The target was a DUF4031 domain-containing protein from Pseudomonadota.

Target sequence: MAVYVDAPRHRVGRMVMCHMLADSMEELLAMADRIGVARKWFQPVSHPHFDICKAMRAKAVAAGAIEVERRQLVDVMKRYRSKWFADLDERAAVEAAKAACASRTRSRTKEIRHD

Starting minibinder sequence: NENRILSRKELEDYLMWMEAQGYDRAFEELRAAVRAGKRITVRDLKRLLARYGVPFEEYPNPPQ

Here is the predicted structure of the unmutated complex.
């Protein structure tokens, strides 16, 4: 599991925020849930991330998030979509396999019922 | 411009957002359309979202 946070440098209202990213959507959403950041704050642009305050950043680091420099975030951002699509394709393949297995089971049952 | 065709990047953004929010039916339909190579306009996306009761106004980066 790899979740990343950068330094809190940008202002959003009165708060100074940082970015939280991850290697996969699953890891990102799991960390958000764990530290209590509502999923409605998810930002897909320009890369899947959450903007989090210093308090939430501290919770993320305590939960295992890796503190990174801006340069490391850029690299994560560049790879994110291809990795995210691989995860989607993998999930789709699993769901297709489940559906195919269920269909084969129903077909096998139907053939048994047919004399 | 509702006739504008959404880019592949924009469609990916919507798919990730739908997954994050748990809009599974909208996610699966949009994903199927993208896999089929369909040209999807802003209007098409809004219709899809409306069909599944997905609140378009909650999307953080609305299309032009």
């Amino acid at each position: 599991m790899a979740v990343y946070v950068d330094a809190p440098r940008h202002r959003v209202g009165r708060m100074v925020m940082c970015h939280m990213l991850a290697d996969s959507m699953e890891e990102l959403l799991a960390m958000a849930d764990r530290i209590g950041v509502a999923r409605k704050w998810f930002q897909p642009v320009s890369h899947p991330h959450f903007d989090i305050c210093k308090a939430m950043r501290a919770k993320a680091v305590a939960a295992g998030a890796i503190e990174v420099e801006r340069r490391q975030l850029v690299d994560v951002m560049k790879r994110y979509r291809s990795k995210w699509f691989a995860d989607l394709d993998e999930r789709a393949a699993v769901e297709a396999a489940k559906a195919a297995c269920a269909s084969r089971t129903r077909s096998r049952t139907k053939e048994i019922r047919h004399d | 411009n509702e006739n504008r065709i959404l880019s592949r990047k924009e469609l990916e953004d919507y798919l990730m957002w739908m997954e994050a929010q748990g809009y599974d039916r909208a996610f699966e339909e949009l994903r199927a359309a993208v896999r089929a190579g369909k040209r999807i306009t802003v209007r098409d996306l809004k219709r899809l979202l409306a069909r599944y009761g997905v609140p378009f106004e909650e999307y953080p980066n609305p299309p032009q």

All structures and binding outcomes were computed by a predictive model, and none was measured in the laboratory.

## Design 1

K9E, E12W, E19R and A20Q, all in the binder's first helix, were expected to reduce affinity sharply relative to the starting design. Binder Glu12 had formed a salt bridge with target Arg81, and Ala20 had fitted against target Leu29 and Phe42. No reliable pose emerged, but losing the bridge and crowding position 20 may have outweighed any relief of repulsion between binder Lys9 and target Arg81.

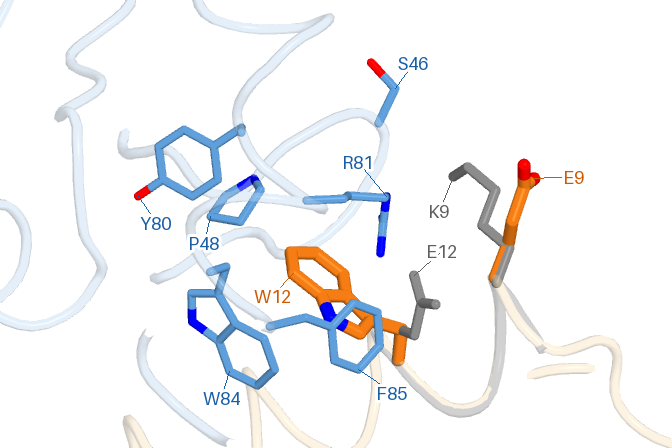
E12W and K9E overlaid on the earlier pose near target Arg81 and Phe85, with old side chains gray, new ones orange and target residues blue. Dashes in these pictures mark polar contacts in a single prediction; the description keeps to bonds found in a majority of the models.

## Design 2

Q64M, at the binder's C-terminus, was computed to be unfavorable. Neither glutamine nor methionine touched the target consistently. The binder adopted a different pose, but local contacts did not explain the result.

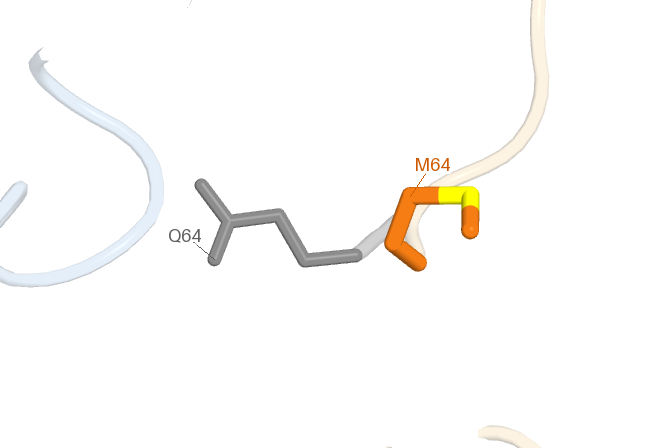
Q64M, with the old binder overlaid on the new pose and no target residue nearby.

## Design 3

M16F, in the first helix, was expected to enhance affinity greatly, and this design became the running best. Methionine had contacted target Met25, Phe42, Pro48 and Trp84; phenylalanine kept the last two and reached Tyr80 and Arg81. Binder Trp17 also gained target Pro44, although binder Asp13 lost its salt bridge to Arg81. The rigid ring probably filled this largely nonpolar site better than a flexible chain.

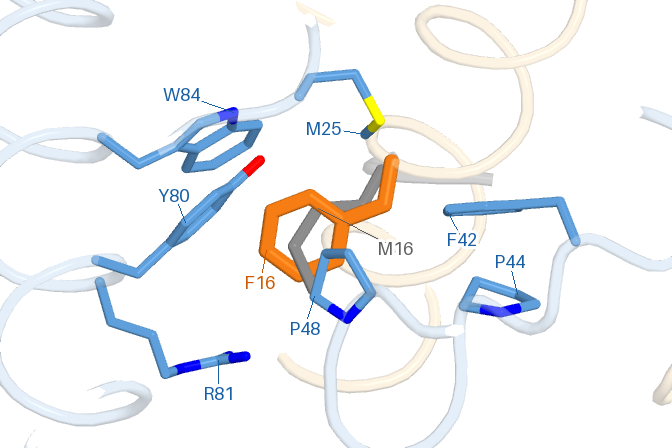
M16F among target Phe42, Pro48, Tyr80, Arg81 and Trp84.

## Design 4

With R8Q, E19Q, R35Q and N61F, the design was expected to be a much weaker binder. Previously, binder Glu19 had hydrogen-bonded to target Trp84, and Asn61, in the C-terminal loop, had rested on target Val45. The new complex could not be modelled with confidence, leaving the altered charge and bulkier loop as possible causes.

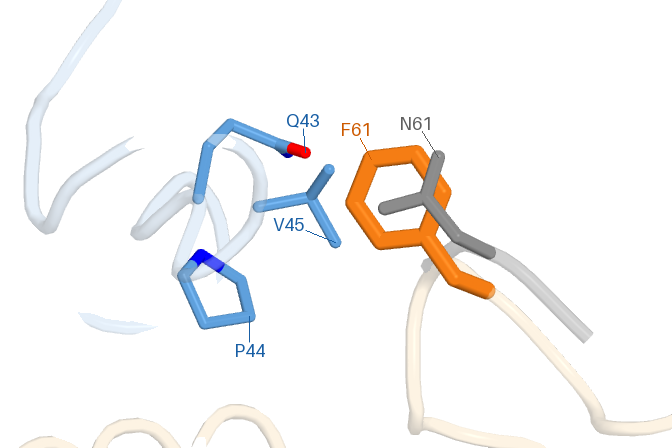
N61F beside target Gln43, Pro44 and Val45.

## Design 5

E12I, L15A, R31G and R35W were expected to hurt binding severely. The binder's placement became uncertain. Isoleucine could not preserve the salt bridge to target Arg81, and alanine offered less surface to target Trp84. Glycine removed a side chain that had met target Leu88 and may also have destabilized the second helix.

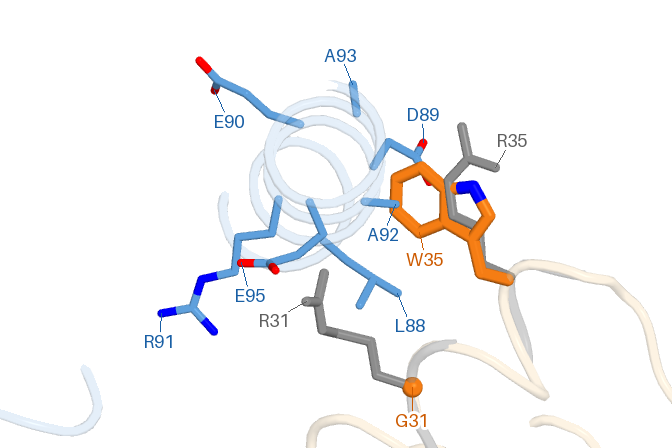
R35W and R31G overlaid on the earlier pose near target Leu88 and Ala92.

## Design 6

D13E, D24T, N61P and Q64M were together computed to be favorable, and all were carried forward. Binder Glu13 retained target Pro44 and Val45 and, one methylene longer than aspartate, hydrogen-bonded to the target's Ser46 backbone. In the binder's loop, position 61 shifted from target Val45 to Pro44, Pro62 gained a backbone hydrogen bond to target Gln43, and Met64 settled against target Met17 and Trp41. Position 24 remained outside the interface. Since Q64M alone had been unfavorable, proline may have helped position the tail, although no design isolated that effect.

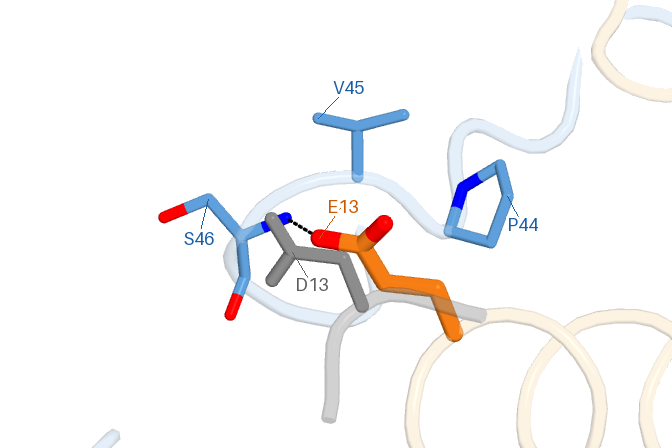
D13E beside target Pro44, Val45 and Ser46.

## Design 7

The reversion F16M was expected to reduce affinity substantially. Methionine kept target Phe42, Pro48, Trp84 and Phe85 but lost Pro44. Phenylalanine was thus preferred in two backgrounds with differing contacts, suggesting that its bulk and shape mattered more than any one partner.

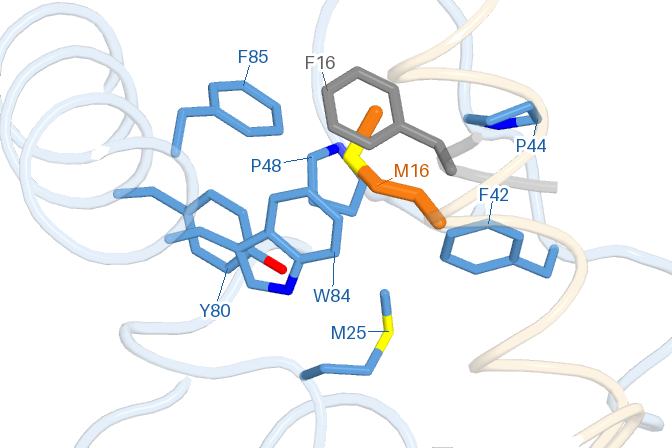
F16M among target Phe42, Pro44, Pro48, Trp84 and Phe85.

## Design 8

F27Y, R31K and P63A were computed to be highly unfavorable. Binder Phe27 had lain against target Trp84, whereas Arg31 and Pro63 had only grazed the target. A buried hydroxyl or a looser tail could have been responsible, but there was no dependable pose to examine.

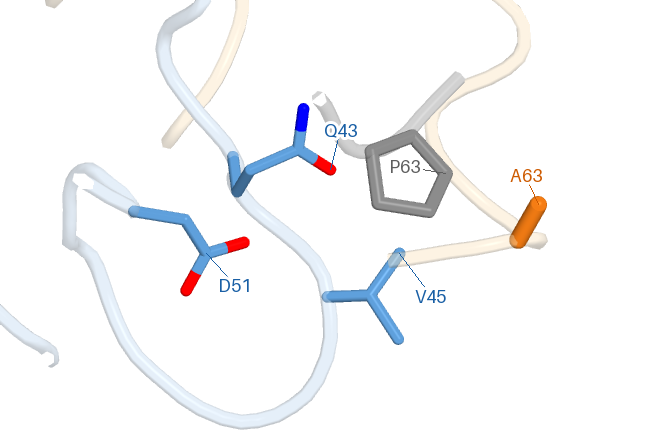
P63A overlaid on the earlier pose near target Gln43, Val45 and Asp51.

## Design 9

E13D alone was inferior to the running best by the score. Aspartate exchanged the hydrogen bond to the target's Ser46 backbone for a salt bridge with target Arg81. Binder Lys9 also approached that like-charged arginine, while binder Leu15 and Glu19 lost their interactions with target Trp84. Glutamate's longer reach appeared to seat the helix better.

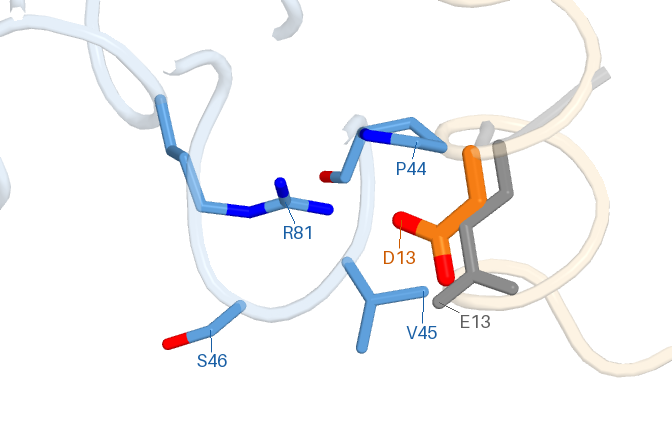
E13D near target Pro44, Val45, Ser46 and Arg81.

## Design 10

E13D, E19Y, P62R and M64Q were expected to give a far weaker binder. Binder Tyr19 hydrogen-bonded to target Glu26 instead of Trp84 and reached target Leu29. However, Asp13 gave up the bond to target Ser46, Arg62 only brushed target Gln43, and Gln64 released target Met17 and Trp41. Loosening the tail plausibly compounded the cost of E13D.

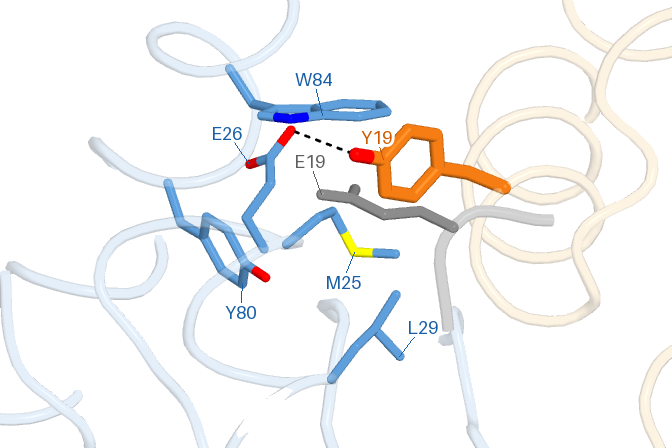
E19Y among target Met25, Glu26, Leu29 and Trp84.

## Design 11

F16V, E19Y and V34W were expected to hurt binding. Binder Val16 kept most of the ring's partners but traded target Phe85 for Met25. Tyr19 again bonded to target Glu26, and Trp34 added target Asp89. These gains apparently did not offset the smaller side chain at position 16 and the lost bond between binder Glu13 and target Ser46.

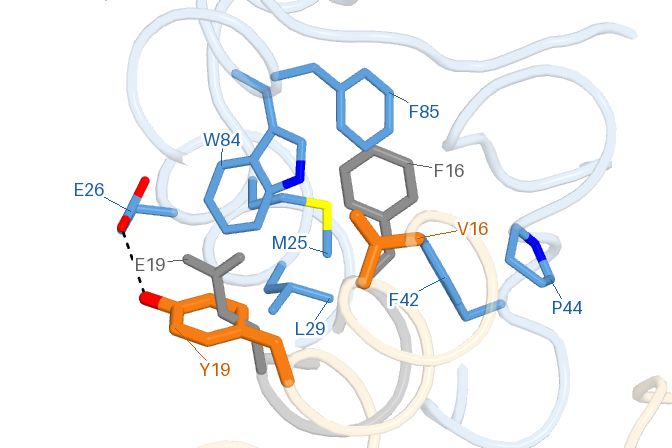
F16V and E19Y near target Met25, Glu26, Phe42 and Trp84.

## Design 12

The design with E12L, A20V and Y59A was markedly inferior by the score. Binder Leu12 met target Trp84, Phe85 and Leu88 but forfeited the salt bridge to Arg81. Val20 added target Arg39, while Ala59 no longer reached target Pro44. Hydrogen bonds to target Trp84 and Gln43 also disappeared, suggesting that extra nonpolar contact was a poor substitute for the interactions lost.

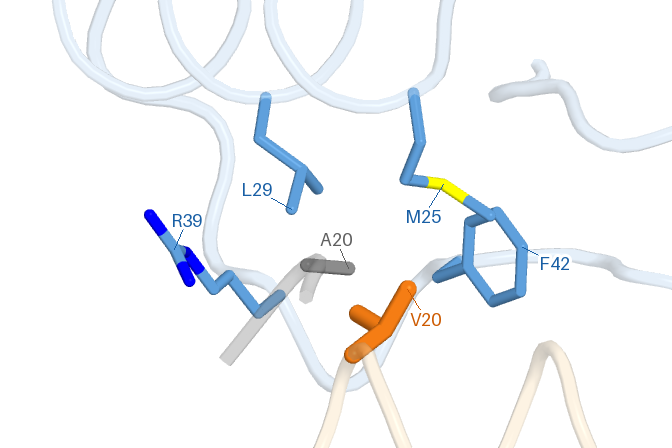
A20V among target Met25, Leu29, Arg39 and Phe42.

## Design 13

K9V, E28R and A33L were expected to enhance affinity, and all entered the running best. None of these positions held a persistent target contact before or after, so the interface offered no direct explanation. An effect on the binder's own fold or charge distribution was possible.

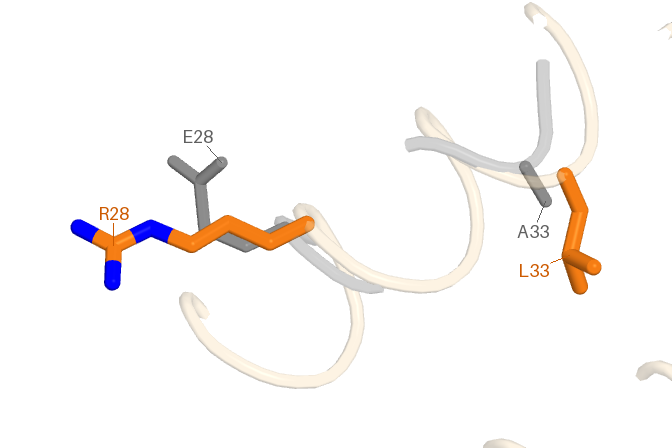
E28R and A33L, with no target residue close enough to draw.

## Design 14

R8Q, E13I and R35N were computed to be strongly unfavorable. In the running best, binder Arg35 had engaged target Asp87 through a salt bridge and a hydrogen bond to its backbone. The new pose was unresolved, but asparagine lacked the charge for that bridge, and the Ile13 side chain could not hydrogen-bond to target Ser46.

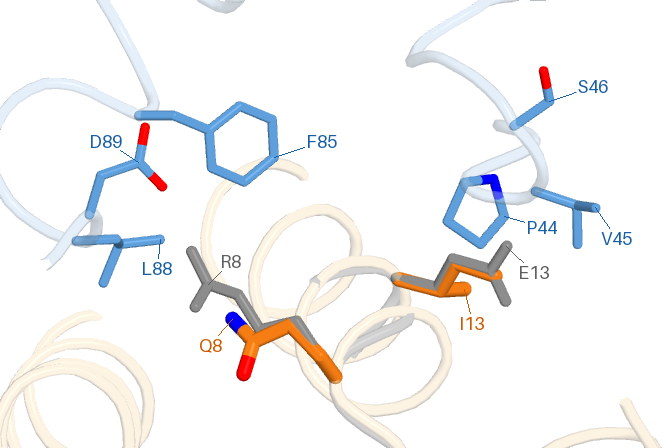
E13I and R8Q overlaid on the earlier pose near target Pro44, Ser46 and Phe85.

## Design 15

A large reduction in affinity was expected from E13D, A20Q and R35A. No trustworthy complex was obtained. Beyond the penalty already seen for Asp13, glutamine may have been too large for the space binder Ala20 had occupied against target Met25 and Phe42, and Ala35 could not pair with target Asp87.

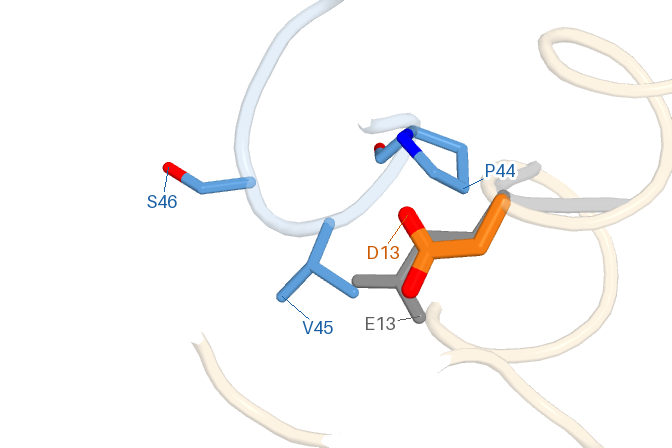
E13D overlaid on the earlier pose beside target Pro44, Val45 and Ser46.

## Design 16

Q21F, R35Y and M64R were expected to hurt binding greatly. Binder Gln21 had hydrogen-bonded to the target's Arg39 backbone, Arg35 had paired with target Asp87, and Met64 had covered target Met17 and Trp41. Each replacement seemed chemically ill-suited to that role, although the modelled arrangement was too uncertain to confirm this.

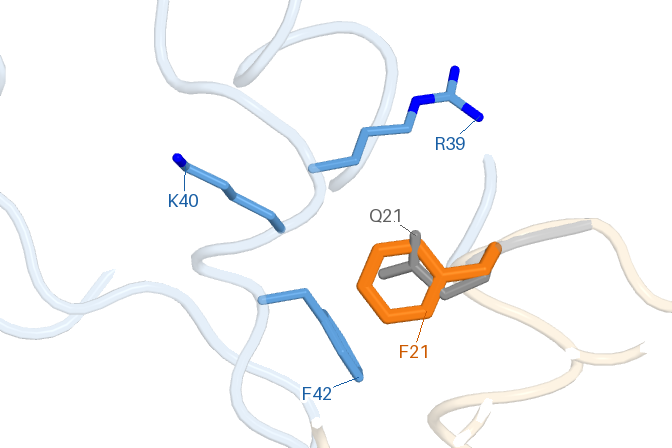
Q21F overlaid on the earlier pose near target Arg39, Lys40 and Phe42.

## Design 17

R8I, L15F, E19D and R35K were expected to yield a much weaker binder. Binder Phe15 and Asp19 both still engaged target Trp84, but Ile8 and Lys35 made no lasting contact. Binder Phe16 also lost target Phe42, and Gln21 its bond to target Arg39. Lysine's failure to hold target Asp87 suggested that positive charge alone was insufficient, though the other changes may have contributed.

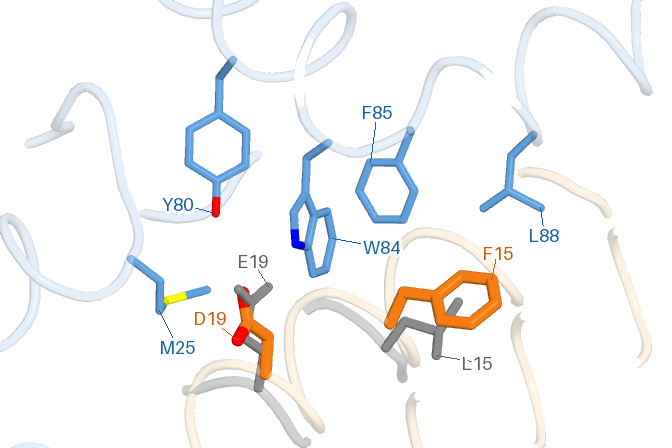
E19D and L15F near target Met25, Trp84 and Phe85.

## Overall best and target preferences

Design 13 was the overall best and was expected to bind far more strongly than the start. It carried K9V, D13E, M16F, D24T, E28R, A33L, N61P and Q64M.

Final sequence: NENRILSRVELEEYLFWMEAQGYTRAFRELRALVRAGKRITVRDLKRLLARYGVPFEEYPPPPM

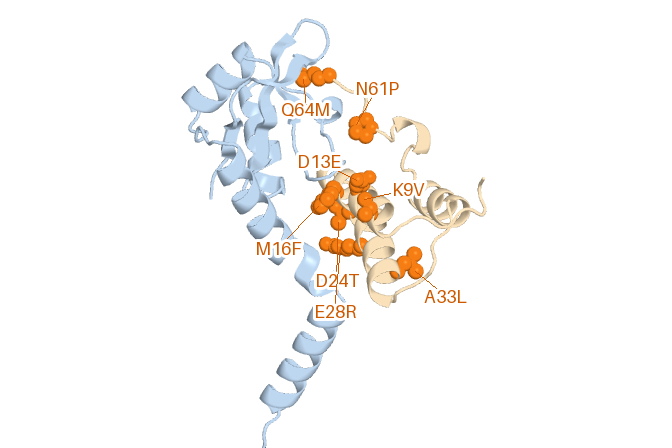
The final complex, with the target pale blue, the binder pale orange and side chains differing from the start as orange spheres.

The predictions favored a first helix presenting phenylalanine at position 16 to target Phe42, Pro44, Pro48, Trp84 and Phe85, and glutamate at 13 to the target's Ser46 backbone. Single changes supported both preferences.

Other preferences were inferred from contacts and combined changes. Nonpolar binder residues Leu15 and Phe27 met target Trp84, and the small Ala20 fitted against target Met25 and Phe42. Around them, binder Glu12, Glu19, Gln21 and Arg35 made polar links to target Arg81, Trp84, Arg39 and Asp87, respectively. In the binder's tail, Tyr59, Pro61 and Pro62 lay along target Trp41, Gln43 and Pro44, with Met64 reaching target Met17.

The predictions disfavored smaller side chains at 16 and aspartate at 13, as well as combinations that enlarged position 20, replaced Glu12 or Arg35, or detached the tail.